Nanobody variants against a bacterial YCII-related domain-containing protein

The surface that this nanobody covered on its target, a bacterial YCII-related domain-containing protein, ran from a helical face across a short loop to the neighbouring strands. All structures and binding changes described here were predicted by computation, and none was measured.

Target sequence: MQYLLLIYRNEADLAHANPEERKKISAEYGAYTQSIIQSGHFKAGDGLQPTSTATTVRVRDGKMLTTDGPFAETREQLAGYYLVDAKDLDTALGLAARIPGAKTGSIEVRPVMIYDN

Starting nanobody: QVQLQESGGGLVQPGGSLRLSCAASGFTIRSSDMSWVRQAPGEGREWVSYIDSDDGSTYYADSVKGRFTIARDNVKNTLYLLMDSLKSDDTAVYYCARYIMRPGPYLLGKVRIVWGQGTQVTVSS

The two are predicted to dock like this:
């Protein structure tokens, strides 16, 4: 079964990190990614650029409407994701808890839709 | 161009052996995180084996542990999967995969998977 692990954190905290702190955190994510590849859980994963680069698109009455930024104001911002293969939710929660960002932010665990045929 | 080309598949009897090859071009496998992944008919892709870019440590799915061996030849720039004691459940298309990981500021950066075209392994009497 596949689960989406959505990584949320406060972008302002990143702005205050010095280069050594950034390198350490980046290394932790690299090691985490390798560990879930080693165990066969990894399917996909990427970090996202800041919300300042986001654009929201809507279509109303056949017109494409765009606004700068993410669709919602939030305390923590979506920063990246993993798609994992795990046998059950408990396994997926264990994988999420090991994400470095779980300590300073939030990881949303969402099962991916299952289709018959 | 970065490319992976699998070969060495075929029809084999239960209990038999095969060696799959994955020839890499456009990058050096010595420093690459790589896996073998298989897909049986009507199934999703199943991770089989992985080799670490740094120290060459090897890892295996429980279903193949003790029967399969992942190895790389840095001179030929080729990844291998040595398959012994083959069972009908091992019938699948086998893919090699390369993981490309770029660091982010303090988060997961970019992770991409480059896939080969696959090679068919059929285990039947």
């Amino acid at each position: 079964m596949q689960y989406l692990l959505l990584i949320y954190r406060n972008e302002a905290d990143l702005a205050h990190a010095n280069p050594e702190e950034r390198k350490k955190i980046s290394a932790e994510y690299g090691a985490y990614t390798q560990s879930i590849i080693q165990s066969g859980h990894f399917k996909a994963g990427d970090g996202l650029q800041p919300t300042s680069t986001a654009t929201t698109v809507r279509v109303r009455d056949g017109k494409m409407l765009t606004t700068d930024g993410p669709f919602a104001e939030t305390r923590e911002q979506l920063a990246g994701y993993y798609l994992v293969d795990a046998k059950d939710l408990d396994t997926a929660l264990g994988l999420a808890a090991r994400i470095p960002g779980a300590k300073t932010g939030s990881i949303e665990v969402r099962p991916v839709m299952i289709y018959d045929n | 161009q970065v490319q992976l080309q699998e070969s060495g598949g075929g029809l084999v009897q239960p209990g038999g052996s095969l060696r799959l090859s994955c020839a890499a071009s456009g990058f050096t496998i010595r420093s690459s995180d790589m896996s073998w992944v298989r897909q049986a008919p009507g199934e999703g892709r199943e991770w089989v084996s992985y080799i670490d870019s740094d120290d060459g440590s090897t890892y295996y799915a429980d279903s193949v542990k003790g029967r399969f061996t992942i190895a790389r030849d840095n001179v030929k720039n080729t990844l291998y999967l040595l398959m012994d004691s083959l069972k009908s459940d091992d019938t699948a298309v086998y893919y090699c995969a390369r993981y490309i990981m770029r660091p982010g500021p303090y988060l997961l950066g970019k992770v991409r998977i480059v896939w080969g075209q696959g090679t068919q392994v059929t285990v039947s009497s």

Residues were numbered sequentially along each chain, without an antibody numbering scheme. At the start, binder D33 in CDR1 hydrogen-bonded to target Q34, while Y50 and Y59 in CDR2 lay against target Q38. CDR3 spanned helix and strands, meeting target residues including Y29, I37, F42 and G47. Each round altered the template, meaning the best design so far, and was judged against it.

The first round combined D33E in CDR1 with V111Y in CDR3, and predicted binding was reduced. Binder D33 had bonded to target Q34, and V111 had rested on target F42, but the variant could not be placed reliably. Both side chains grew, so crowding was plausible, though neither substitution could be blamed alone.

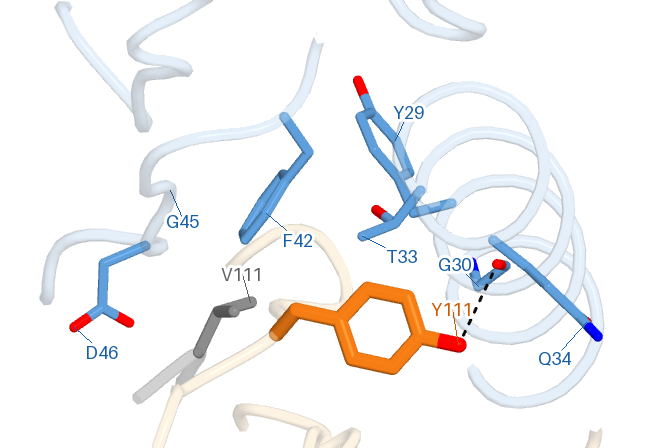
V111Y near target Y29, T33 and F42, with the old side chain gray, the new one orange and target residues blue. Dashes in these pictures mark polar contacts in a single prediction; the description keeps to bonds found in a majority of the models.

With Y106K in CDR3, the design underperformed in silico. The tyrosine had only grazed target L14, R22 and S26, and the variant's binding geometry was uncertain. Such light contacts explained little, although a positive lysine might have been unwelcome near target R22.

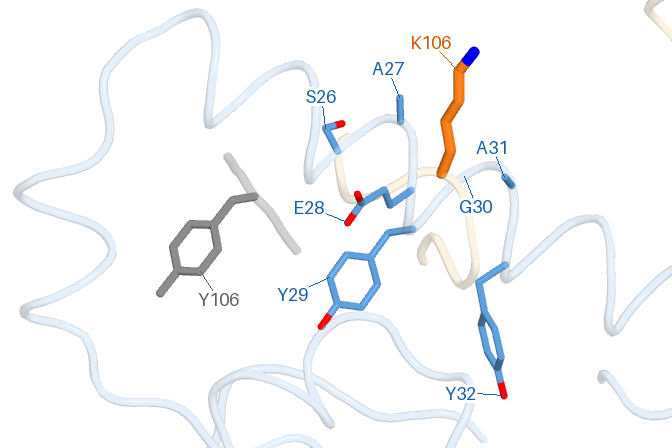
Y106K overlaid on the template's pose, with target S26, Y29 and G30.

Pairing D52E in CDR2 with G109R in CDR3 had a negative predicted effect. Binder D52 had brushed target Q34 and Q38, while G109 had shared a backbone-to-backbone hydrogen bond with target G47. No dependable complex emerged. Arginine may have been too bulky where the main chains met, but its effect was not separated from the glutamate's.

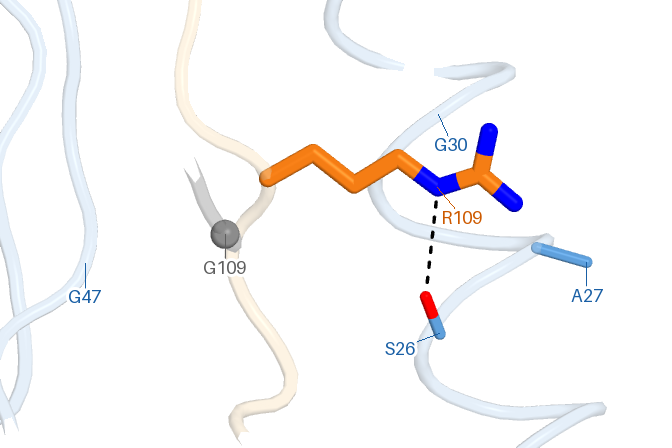
G109R with target S26, A27, G30 and G47.

I113P, late in CDR3, was expected to give a weaker binder. The isoleucine had leaned on target F42, and the variant had no convincing placement. Proline restricts the backbone and lacks an amide hydrogen, so it may have distorted the loop as well as removing a hydrophobic contact. The starting design remained the template.

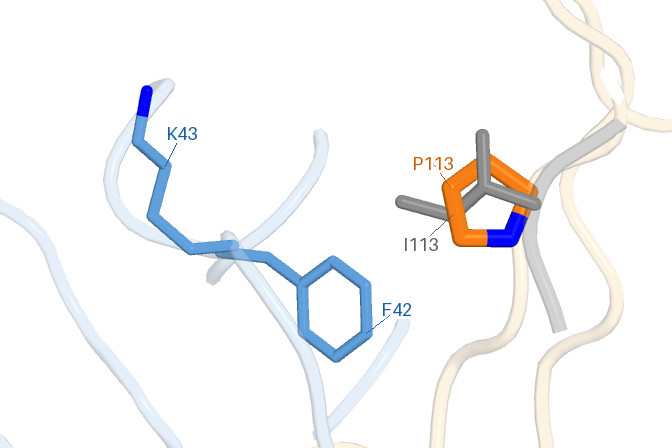
I113P overlaid on the template's pose, beside target F42 and K43.

Next came Y59N in CDR2, and predicted binding was greatly improved. Where tyrosine had lain against target Q38, asparagine hydrogen-bonded to that residue's backbone, and binder M101 gained contact with target I37. Backbone carbonyls near the end of a helix are often free to accept a bond, which may explain why a short amide suited this spot. Y59N was carried forward.

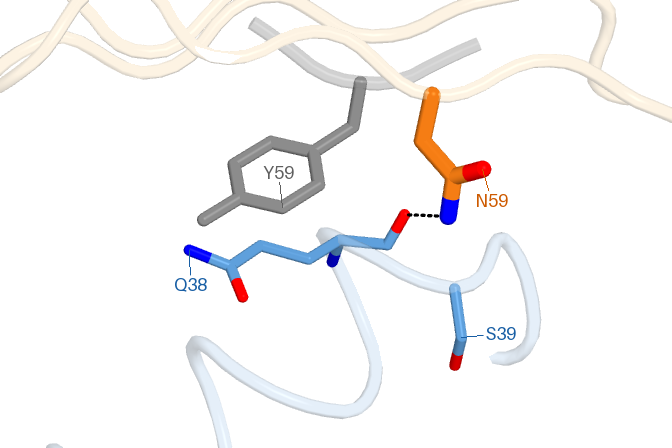
Y59N beside target Q38 and S39.

G104N in CDR3 reduced predicted binding. The backbone hydrogen bond from this position to target S26 survived, but binder M101 lost its contact with target I37. Glycine permits backbone shapes that most residues resist, so replacing it may have shifted other parts of the loop.

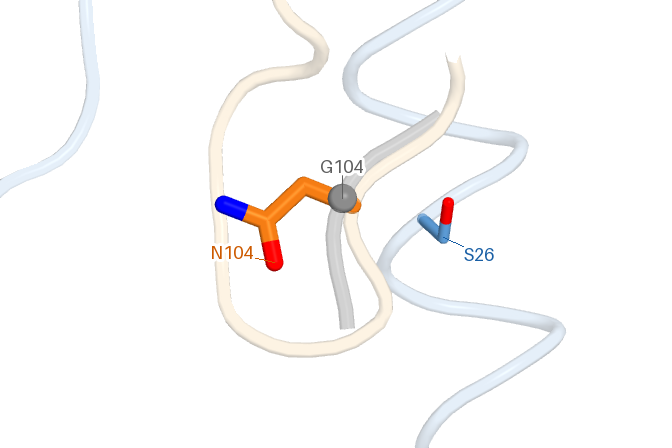
G104N beside target S26.

The CDR3 substitutions M101I and L108R together had a strongly negative predicted effect. Binder M101 had covered target G30, Q34 and I37, and L108 had nestled among target I7, Y29, D46 and Y82. The variant's contacts could not be assigned with confidence. Putting a charge in that largely hydrophobic site was probably costly despite the nearby aspartate, but branched isoleucine might also have fitted the helix less well than flexible methionine.

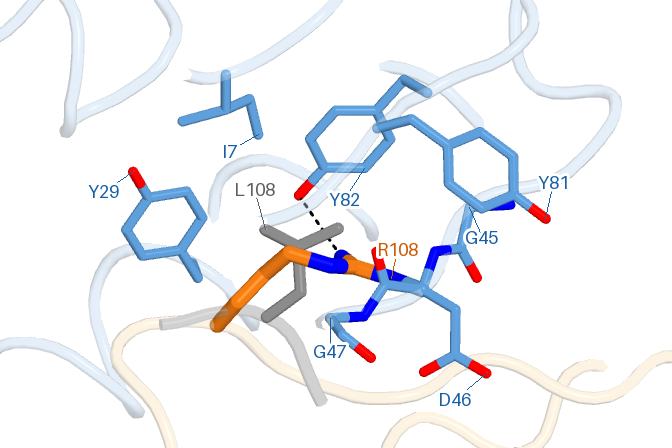
L108R among target I7, Y29, D46 and Y82.

After S32D in CDR1, predicted binding was essentially unchanged. Neither serine nor aspartate kept a lasting contact with the target, which probably explained why the added charge mattered so little. The template kept its serine.

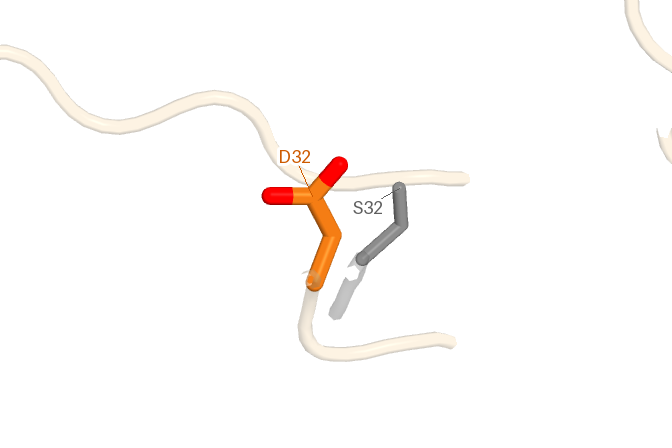
S32D, with no target residue close enough to draw.

A variant carrying Y99I and P105E, both in CDR3, underperformed by a wide margin in silico. Binder Y99 had pressed against target I37, whereas P105 had only skimmed target R22. No reliable arrangement was found afterwards. Losing the aromatic ring was one possible cause and losing proline's rigidity another, and this round could not distinguish them.

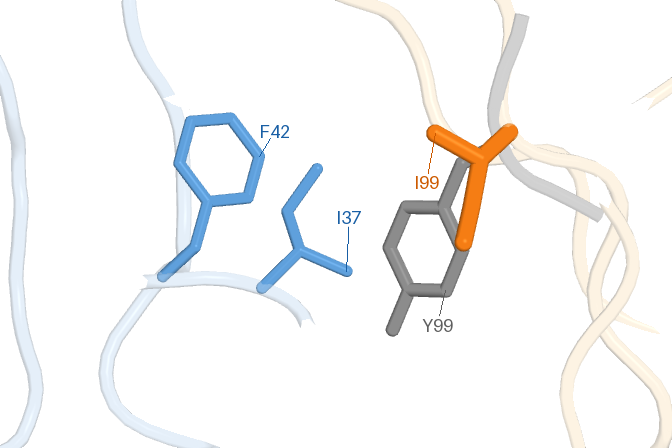
Y99I beside target I37 and F42.

D33R in CDR1 was expected to make a much weaker binder. In this template the aspartate made only glancing contact with target Q34, yet the arginine variant could not be positioned with confidence. That contact hardly accounted for so large an effect, though greater length or reversed charge may have disturbed the fit against the helix.

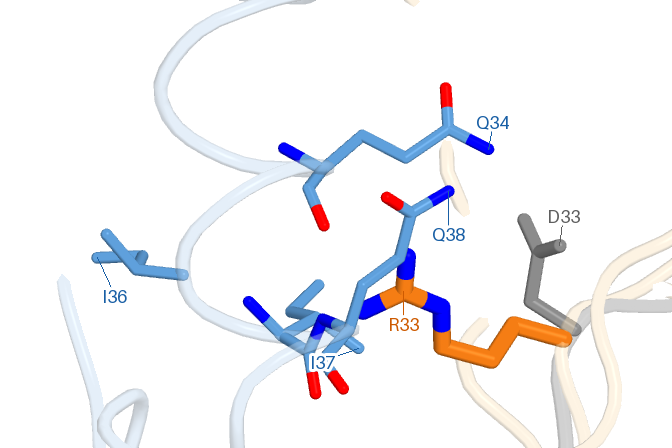
D33R overlaid on the template's pose, with target Q34, I37 and Q38.

With D52Y in CDR2, predicted binding was sharply reduced. The template's aspartate hydrogen-bonded to target Q34 and Q38, and the variant yielded no trustworthy complex. A large ring probably could not fit beside these glutamines while preserving those bonds.

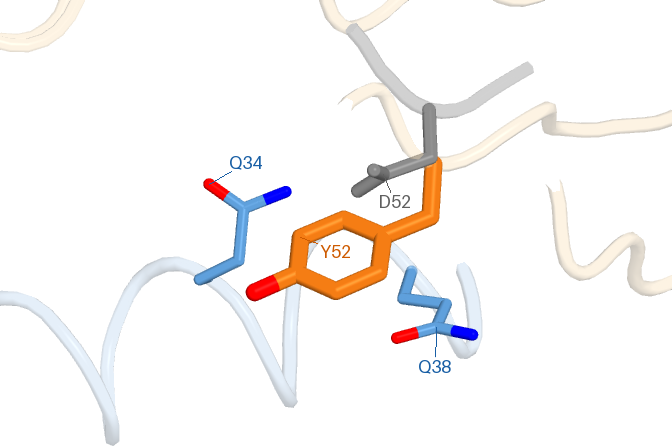
D52Y beside target Q34 and Q38.

The predicted effect of Y99V in CDR3 was strongly negative. Tyrosine had rested on target I37, and with valine the binding geometry became uncertain. This single substitution suggested that a short, branched side chain could not stand in for the ring, and that Y99I might have sufficed to cause the earlier paired result.

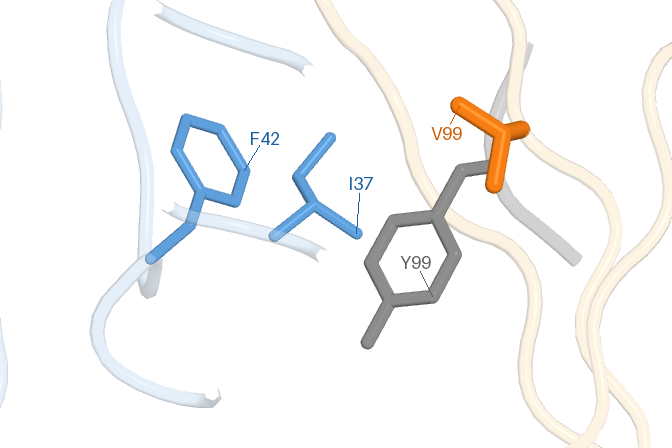
Y99V beside target I37 and F42.

A variant carrying Y50L in CDR2 and P105D in CDR3 outperformed the template in silico. Leucine kept the tyrosine's contacts with target I37 and Q38, while aspartate turned a faint touch on target R22 into a salt bridge. Elsewhere, binder D33 gained a hydrogen bond to target Q38, and binder Y106 gained a backbone hydrogen bond to target R9 and contact with target A17. Binder D52 lost its bond to target Q34. The new charge pair was an attractive explanation, but neither substitution was tested alone. Both entered the template.

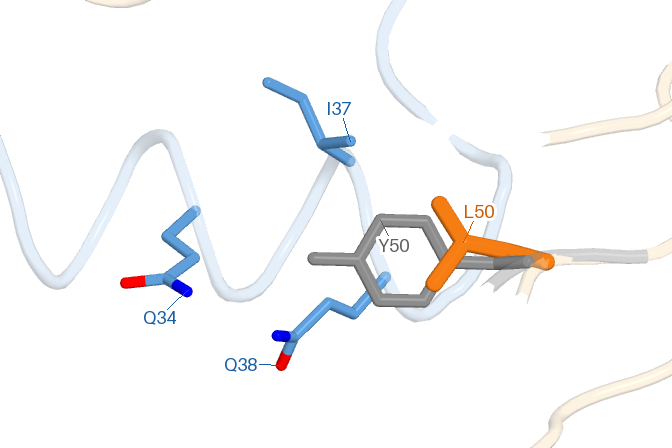
Y50L with target Q34, I37 and Q38.

Combining G104R and D105F in CDR3 greatly reduced predicted binding. The glycine's backbone had bonded to target S26, and the aspartate had paired with target R22. The variant could not be placed reliably. Phenylalanine cannot form a salt bridge, and arginine may have strained the loop where glycine had been, so either could have contributed.

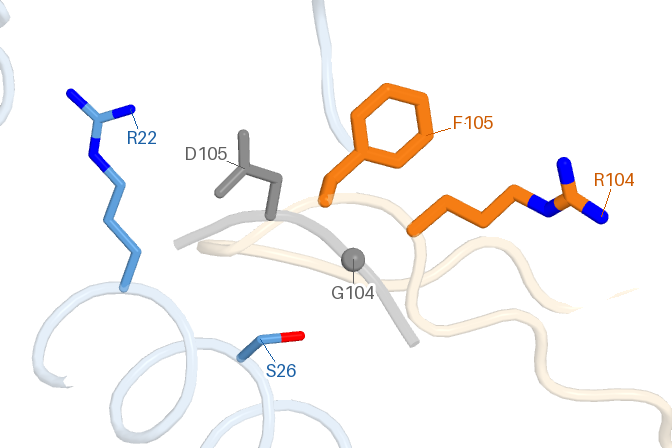
G104R and D105F beside target R22 and S26.

D52S in CDR2 was expected to give a stronger binder. Serine preserved the hydrogen bond to target Q38, and binder D33 now also packed against that glutamine. A small, neutral side chain may have eased crowding or repulsion near binder D33, a reading consistent with the poorer predictions for variants with glutamate or tyrosine here. D52S joined the template.

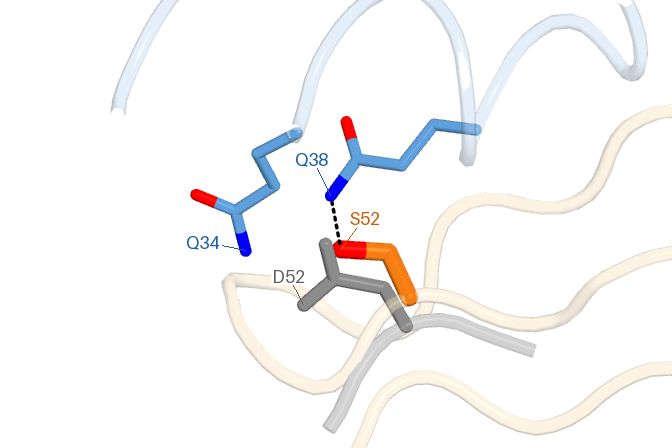
D52S beside target Q34 and Q38.

S53A with D54F, both in CDR2, had a strongly negative predicted effect. Binder S53 had lightly touched target Q34, and D54 had done the same with target Q34 and Q38, but neither replacement held a contact. Binder D33 stopped packing against target Q38, and binder Y106 lost its hydrogen bonds to target R9 and E21. Losses in other loops suggested that the nanobody's seating had shifted, though the responsible substitution was not isolated. Neither was kept.

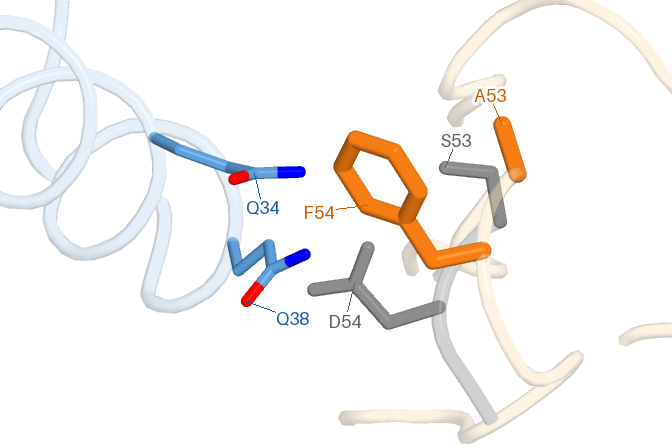
S53A and D54F with target Q34 and Q38.

The best design overall carried Y50L, D52S, Y59N and P105D. It far outperformed the starting nanobody in silico, and its interface was predicted with confidence.

Final nanobody: QVQLQESGGGLVQPGGSLRLSCAASGFTIRSSDMSWVRQAPGEGREWVSLISSDDGSTNYADSVKGRFTIARDNVKNTLYLLMDSLKSDDTAVYYCARYIMRPGDYLLGKVRIVWGQGTQVTVSS

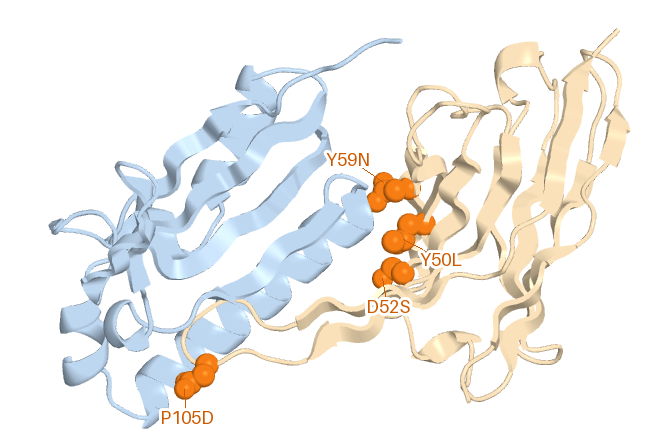
The whole final complex, with the target pale blue, the binder pale orange and the side chains that differ from the start as orange spheres.

Around target Q34 and Q38, the predictions favored compact hydrogen-bonding side chains, supplied by binder D33, S52 and N59. They favored hydrophobic cover for target I37 and F42, from binder L50, Y99, M101 and V111, and retained leucines at 107 and 108 against the strands, with L108 beside target Y29 and Y82. The best model also kept glycine at binder position 104, laid Y106 along target I25 and its neighbours, and paired binder D105 with target R22 and binder K110 with target D46, although neither charge pair was tested in isolation.

The predictions disfavored arginine at binder position 33, a bulky ring at 52, a small branched residue at 99, asparagine at 104, lysine at 106 and proline at 113. Paired substitutions gave less certain warnings against arginine at 108 or 109 and aromatic rings at 54, 105 or 111. Overall, they favored small polar groups beside the target's glutamines, with the hydrophobic contacts and glycines of CDR3 left intact.